Researcher: The target is a YbaB/EbfC family nucleoid-associated protein from Nocardiaceae, or possibly one domain of it. Its site is mostly helical, mixing hydrophobic and charged side chains.

The target sequence is MAHTRRRRYQACRVIQAPTGGLVDYLDDWNAEQRELAIKWRRKNADLRTALAAIEVRTTSPNGEIGVTVDGQGNVTNVRLTPQGLRVGDARLSQVMLETIQRAQGEARRKADEAARPYTSDPDAVTAKKALHDLLGNPPADE

The starting binder, a 64-residue minibinder, is SAKEEVDEAFKEMKEMAKELGGAGSKPLKEVEELEKTVKKKAKSEIDYKKILFILYNAFPFILI

Modeller: All structures and binding effects here are computed, not measured. Each round mutates the binder and is compared with the incumbent, the best design so far.

Researcher: What does Leu34Phe/Lys40Leu/Leu55Tyr do? Binder Leu34 rests on target Leu131 and Leu135, Lys40 has no lasting partner, and Leu55 makes a backbone hydrogen bond with target Trp40.

Modeller: It scores far below the starting design, with no reliable placement on the target. The rings may be too bulky, but the mutations cannot be judged separately.

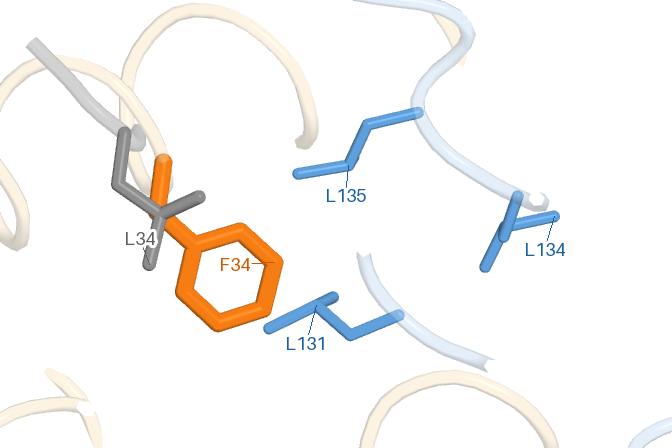
Leu34Phe beside target Leu131, Leu134 and Leu135, with the old side chain gray, the new one orange and target residues blue. Each close-up shows one of several predicted models, with close polar atoms joined by dashes; the description keeps to bonds found in a majority of the models.

Researcher: Gly21Gln alters a position in the binder's first helix that has no stable target contact.

Modeller: It is predicted to improve binding and becomes the incumbent. Gln21 lies against target Gln72, while binder Phe53 and Phe61 gain packing. Glutamine may help by adding surface and by favoring a helix more than glycine does.

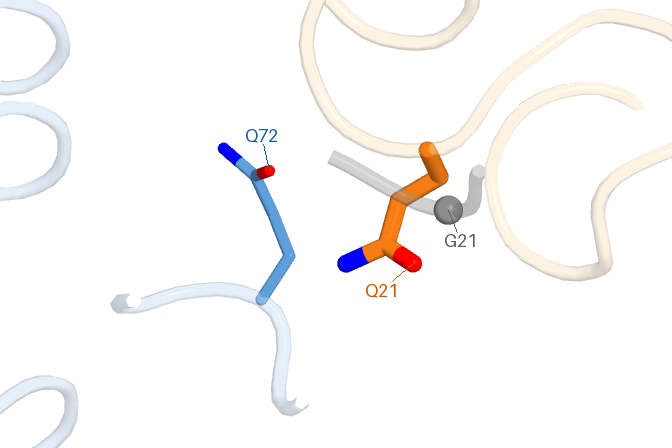
Gly21Gln with target Gln72.

Researcher: And Glu19Gln/Lys41Arg/Asn57Ser? Glu19 forms a salt bridge with target Arg48, Lys41 hydrogen-bonds to the target's Leu134 backbone, and Asn57 touches target Asp123.

Modeller: That scores below the incumbent. The binder shifts, its Arg41 bonds to the target's Leu135 backbone, and Ser57 loses contact. Gln19 still touches Arg48 but lacks the complementary charge, a plausible cost.

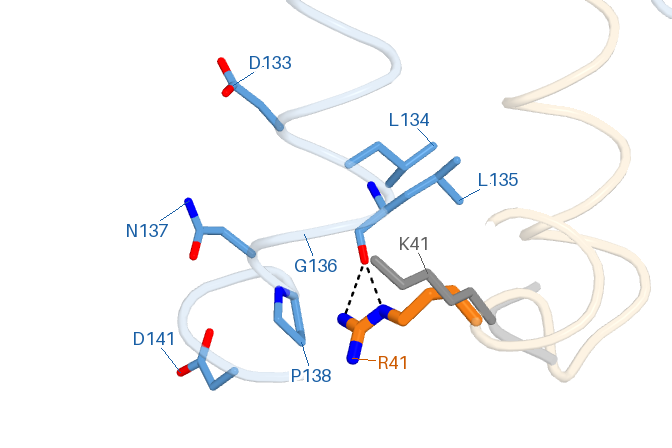
Lys41Arg near target Leu134, Leu135 and Pro138.

Researcher: Consider Lys41Phe/Tyr56Ser/Phe61Ile. Lys41 has that backbone bond, Tyr56 covers target Leu36, Ala37 and Trp40, and Phe61 meets target Thr119, Ala124 and Lys128.

Modeller: Predicted binding is badly impaired, and no dependable complex emerges. Removing two interface rings and a hydrogen-bond donor together may sacrifice too much.

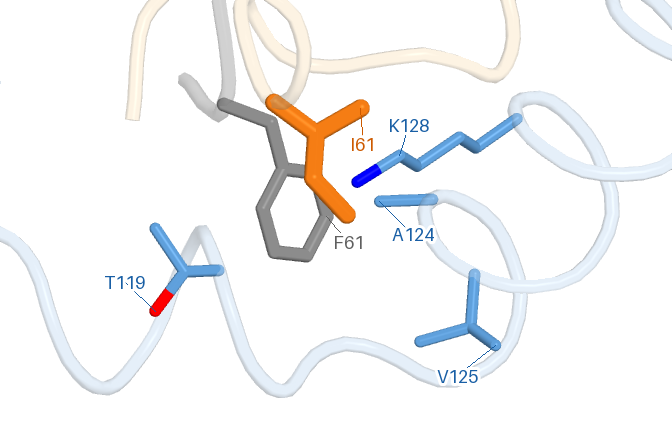
Phe61Ile among target Thr119, Ala124, Val125 and Lys128.

Researcher: Ile54Leu/Tyr56Gln/Pro60Val sits in the third helix. On the target, Ile54 touches Ala130 and Leu131, Tyr56 the Trp40 patch, and Pro60 Tyr118 and Thr119.

Modeller: This scores above the incumbent, and all three carry forward. Leu54 packs against target Ala127 and Ala130. Gln56 hydrogen-bonds to target Gln33 and makes a backbone bond with Trp40, so a ring is unnecessary there. Val60 adds target Leu47 and restores the backbone NH that proline lacks, perhaps steadying the helix.

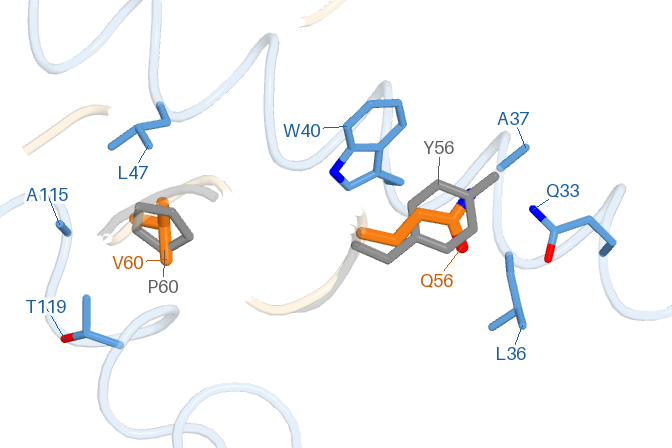
Tyr56Gln and Pro60Val with target Gln33, Trp40, Leu47 and Thr119.

Researcher: What about Glu5Phe/Leu34Arg/Lys41Tyr? Glu5 grazes target Trp29, Leu34 sits on target Leu131 and Leu135, and Lys41 bonds to and lies along target Leu134.

Modeller: It is predicted to impair binding. In a shifted pose, Phe5 meets target Trp29, Gln33 and Arg34, and Tyr41 reaches target Leu135. The binder's new Arg34 finds no steady partner, probably because a charge suits that leucine patch poorly.

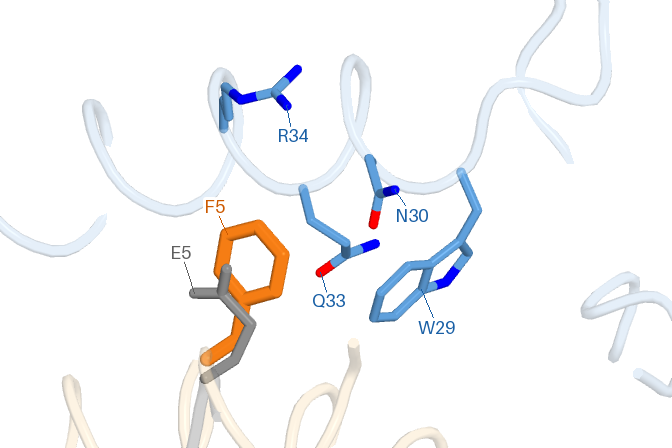
Glu5Phe beside target Trp29, Asn30, Gln33 and Arg34.

Researcher: In Thr37Phe/Phe61Asn/Ile62Ser, Thr37 starts on target Leu134, Phe61 on target Thr119, Ala124 and Lys128, and Ile62 on target Leu131.

Modeller: The design scores far below the incumbent and has no trustworthy pose. Small polar residues at 61 and 62 likely give up hydrophobic burial, though Phe37 could also contribute.

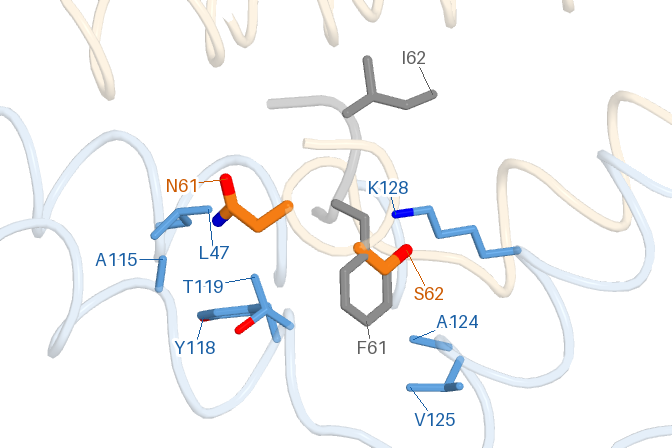
Phe61Asn and Ile62Ser near target Tyr118, Thr119, Ala124 and Lys128.

Researcher: How does Lys49Arg/Phe53Val/Asn57Lys fare? Lys49 leans on target Trp29, while Phe53 and Asn57 both touch target Asp123.

Modeller: It scores above the incumbent and replaces it. The binder repositions, its first helix giving up contacts with target Trp40 and Asn44. Arg49 spans target Trp29, Gln33 and Arg34 and hydrogen-bonds to Asn30, despite Arg34's like charge. Val53 meets target Gln33 and Leu36, and Lys57 lies against target Trp40 and Ala127. Long basic side chains suit tryptophan faces, which may help seat the third helix.

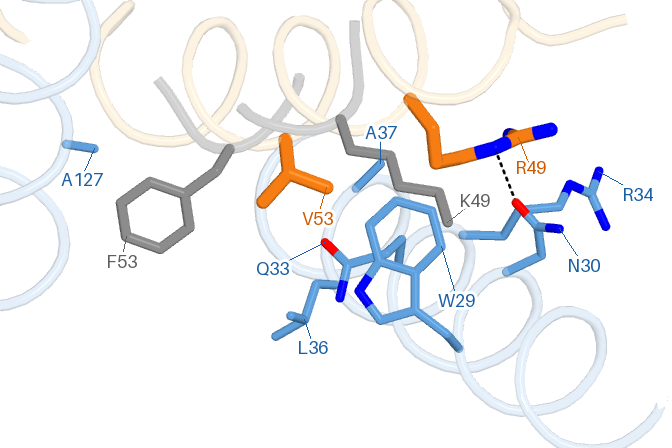
Lys49Arg and Phe53Val with target Trp29, Asn30, Gln33, Arg34 and Leu36.

Researcher: Glu5 now forms a salt bridge with target Arg34. What does Glu5Met do alone?

Modeller: It is predicted to impair binding sharply. Met5 touches target Asn30 and Gln33, the pose moves, and binder Arg49 loses its Asn30 bond. The acid probably anchors this end and offsets the neighboring positive charges.

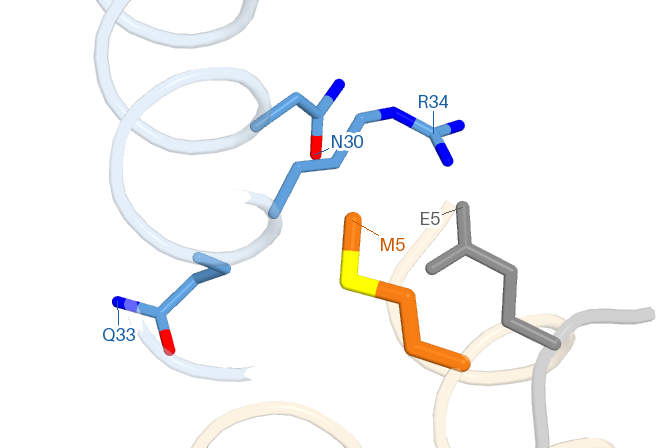
Glu5Met near target Asn30, Gln33 and Arg34.

Researcher: Take Glu5Asp/Met16Leu/Leu55Phe. Glu5 has that bridge, Met16 rests on target Arg48, and Leu55 only brushes target Leu131.

Modeller: It scores far below the incumbent. Asp5 keeps the bridge, and Leu16 and Phe55 keep similar contacts. Binder Arg49 loses its bond to target Asn30, but the contacts hardly explain so large a drop.

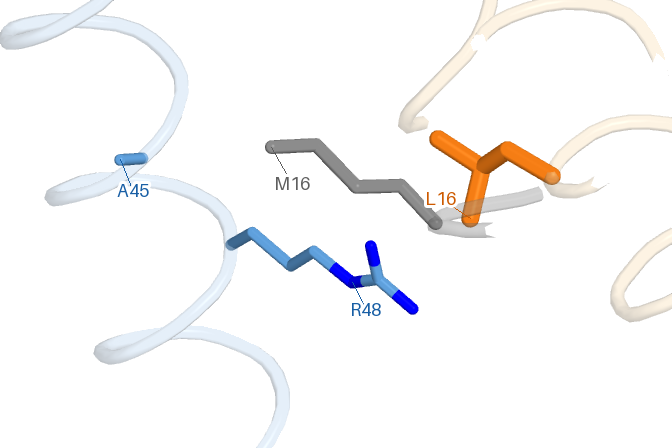
Met16Leu with target Ala45 and Arg48.

Researcher: And Leu20Asn/Ile46Leu/Leu54Phe? On the target, Leu20 contacts Arg48, Leu51, Ala52 and Gln72, Ile46 touches Trp29, and Leu54 covers Ala127, Ala130 and Leu131.

Modeller: A large loss in predicted binding follows. Asn20 retains only a hydrogen bond to target Gln72, while Leu46 and Phe54 keep their partners. Phenylalanine may crowd the alanine surface, but the cause is unresolved.

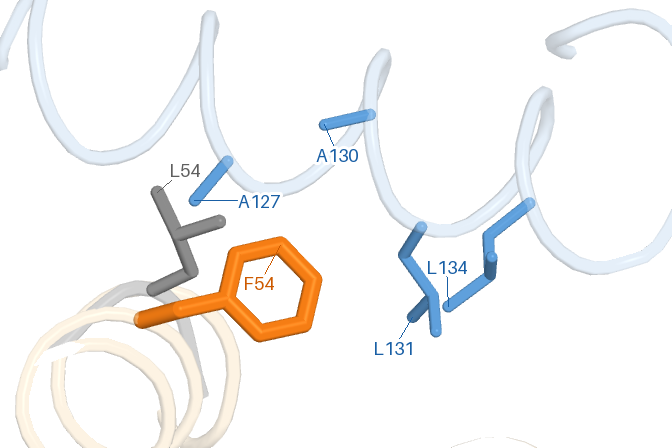
Leu54Phe against target Ala127, Ala130, Leu131 and Leu134.

Researcher: Glu19His/Val38Leu/Lys57Arg changes the partner of target Arg48, a valine on target Leu135, and the lysine on target Trp40 and Ala127.

Modeller: The result scores far below the incumbent. Leu38 moves to target Leu134, Arg57 touches target Trp40 and Asp123, and His19 loses contact. The missing salt bridge is again a likely contributor.

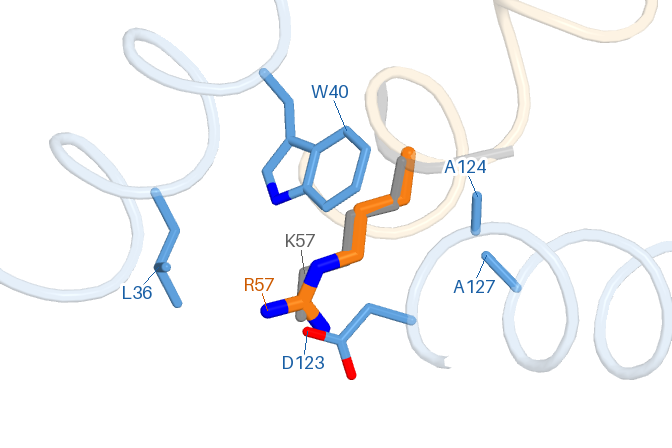
Lys57Arg near target Trp40, Asp123 and Ala127.

Researcher: What of Phe61Tyr? The ring currently touches target Thr119, Ala124, Val125 and Lys128.

Modeller: It scores about level with the incumbent and is not kept. Tyr61 holds those contacts apart from Ala124, suggesting that the ring does the work and the hydroxyl adds little.

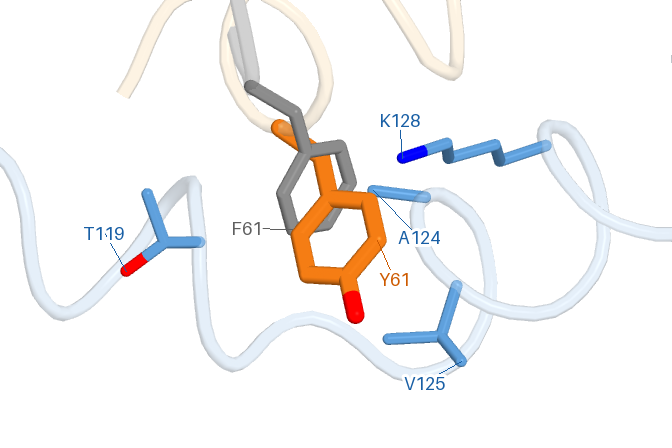
Phe61Tyr with target Thr119, Ala124, Val125 and Lys128.

Researcher: With Glu19Ala/Val53Ile/Phe59His, the old residues are Glu19 on target Arg48, Val53 on target Gln33 and Leu36, and Phe59 on target Asn44.

Modeller: Predicted binding is greatly impaired. Ile53 keeps its partners, and His59 hydrogen-bonds to target Asn44 and reaches Trp40, Lys43 and Tyr118. However, the pose shifts, Ala19 cannot pair with Arg48, and binder Glu12 loses its bridge to target Arg41. Those losses may outweigh the additions.

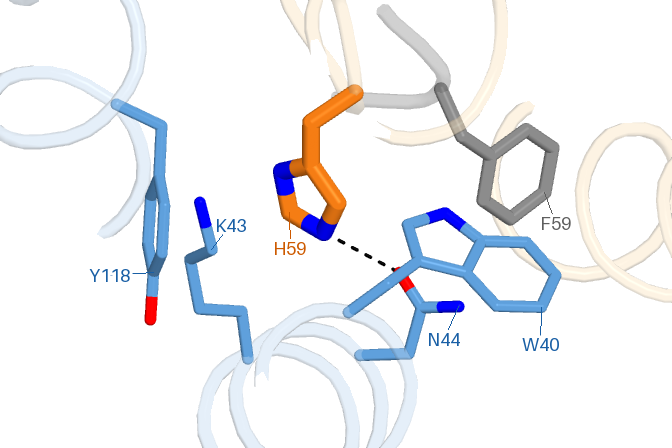
Phe59His among target Trp40, Lys43, Asn44 and Tyr118.

Researcher: How about Leu20His/Lys50Ser/Phe61Tyr? Leu20 sits by target Arg48, Leu51, Ala52 and Gln72, Lys50 on target Trp29, and Phe61 between target Thr119 and Lys128.

Modeller: Predicted binding is essentially unchanged, so the incumbent stays. His20 touches only target Gln72, and Ser50 scarcely reaches Trp29. Tyr61 hydrogen-bonds to the target backbone at Thr119 and Val125, and binder Glu12 gains a bridge to target Arg48, possibly compensating. Binder Arg49 loses its bond to target Asn30 here too, so neither that bond nor Leu20's packing looks indispensable.

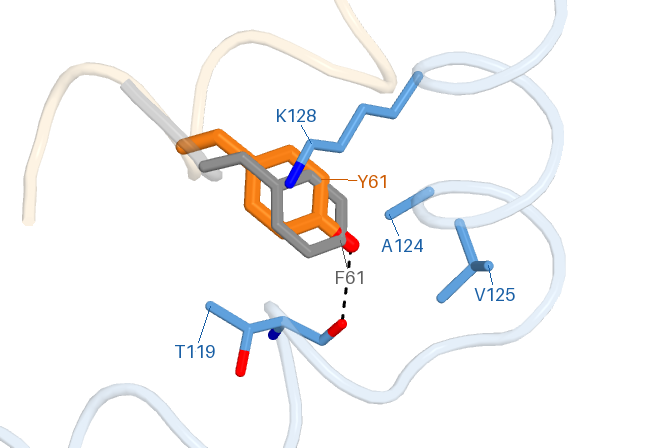
Phe61Tyr beside target Thr119, Ala124, Val125 and Lys128.

Researcher: Now Glu12Gln/Gln56Trp/Lys57Val. On the target, Glu12 pairs with Arg41, Gln56 touches Ala37 and Arg41 and hydrogen-bonds to Asn44, and Lys57 lies on Trp40 and Ala127.

Modeller: That scores far below the incumbent. Trp56 adds target Trp40 and Val57 adds target Ala124. But Gln12 reduces the salt bridge to a hydrogen bond, and Trp56 keeps only the backbone bond with Asn44. Extra packing apparently fails to replace the polar interactions.

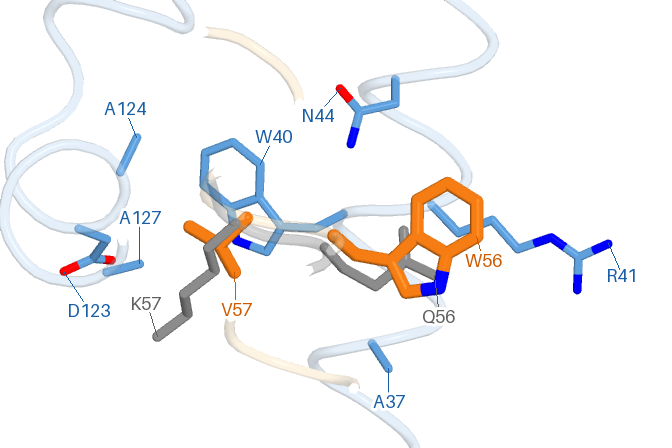
Gln56Trp and Lys57Val with target Trp40, Arg41, Asn44 and Ala127.

Researcher: And Ile51Val/Leu55Met/Val60Met? Ile51 contacts target Leu134, Leu55 skims target Leu131, and Val60 nestles against target Leu47, Tyr118 and Thr119.

Modeller: It is predicted to impair binding severely, leaving no credible pose to inspect. All three remain hydrophobic, so side-chain shape may matter here.

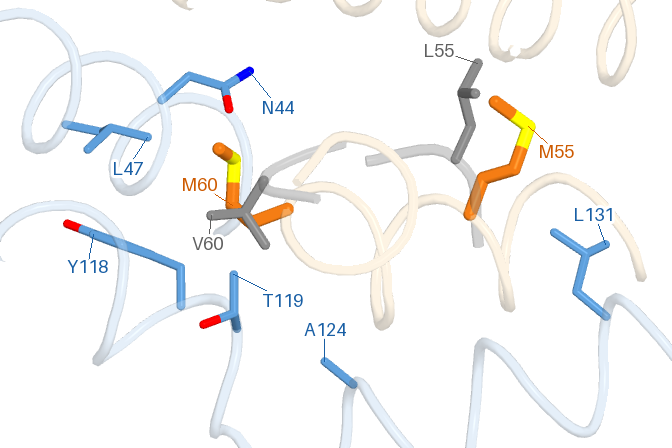
Val60Met and Leu55Met near target Leu47, Tyr118, Thr119 and Leu131.

Researcher: What happens with Met16Ala/Thr37Gln/Leu63Ile? Met16 touches target Arg48, Thr37 target Leu135, and Leu63 target Leu47.

Modeller: It scores above the incumbent and is kept. Ala16 still meets Arg48, Gln37 lightly touches target Leu135 and Asn137, and Ile63 has no steady partner. Binder Lys57 gains target Leu36, and binder Ile64 trades target Ala115 for Leu51. Alanine and glutamine favor helices, which might help, but the contacts give no clear explanation.

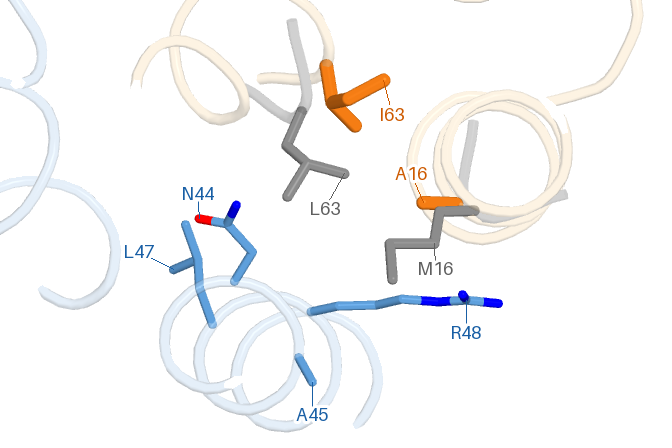
Met16Ala and Leu63Ile with target Asn44, Ala45, Leu47 and Arg48.

Researcher: Which design is best overall?

Modeller: That one, which scores far above the start and has a confidently predicted interface. It carries Met16Ala/Gly21Gln/Thr37Gln/Lys49Arg/Phe53Val/Ile54Leu/Tyr56Gln/Asn57Lys/Pro60Val/Leu63Ile.

Its sequence is SAKEEVDEAFKEMKEAAKELQGAGSKPLKEVEELEKQVKKKAKSEIDYRKILVLLQKAFVFIII

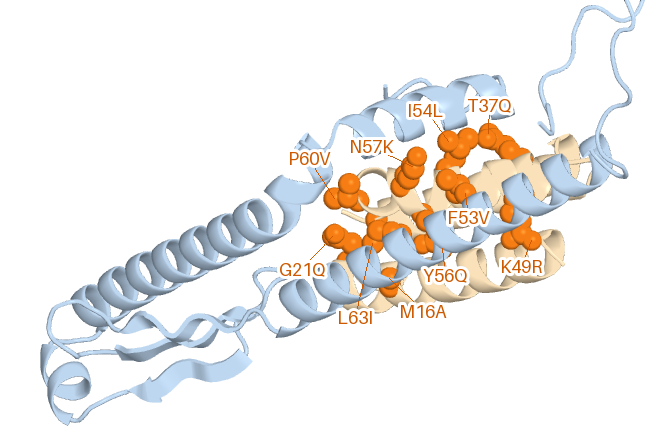
The final complex, with the target pale blue, the binder pale orange and side chains that differ from the start as orange spheres.

Researcher: So what does this target want from a binder?

Modeller: The predictions favor acids on the first helix: Glu5, Glu12 and Glu19, facing target Arg34, Arg41 and Arg48 respectively. Only Glu5 has a single mutation supporting it. Between the acids, a small residue suffices at 16, and glutamine is preferred to glycine at 21.

The third helix carries most of the modelled interface. It favors long basic residues at 49 and 57, against target Trp29 and Trp40, and glutamine at 56 to bond with target Asn44. Aliphatic residues fit elsewhere: Val53 on target Leu36, Ile51, Leu54 and Leu55 along the target's Ala127 to Leu134 stretch, and Val60 by target Leu47 and Tyr118. Position 61 takes phenylalanine or tyrosine beside target Thr119 and Lys128.

The predictions argue against neutralizing the acids, removing the ring at 61, or putting rings at 54 and 55, though most of that evidence comes from combined mutations.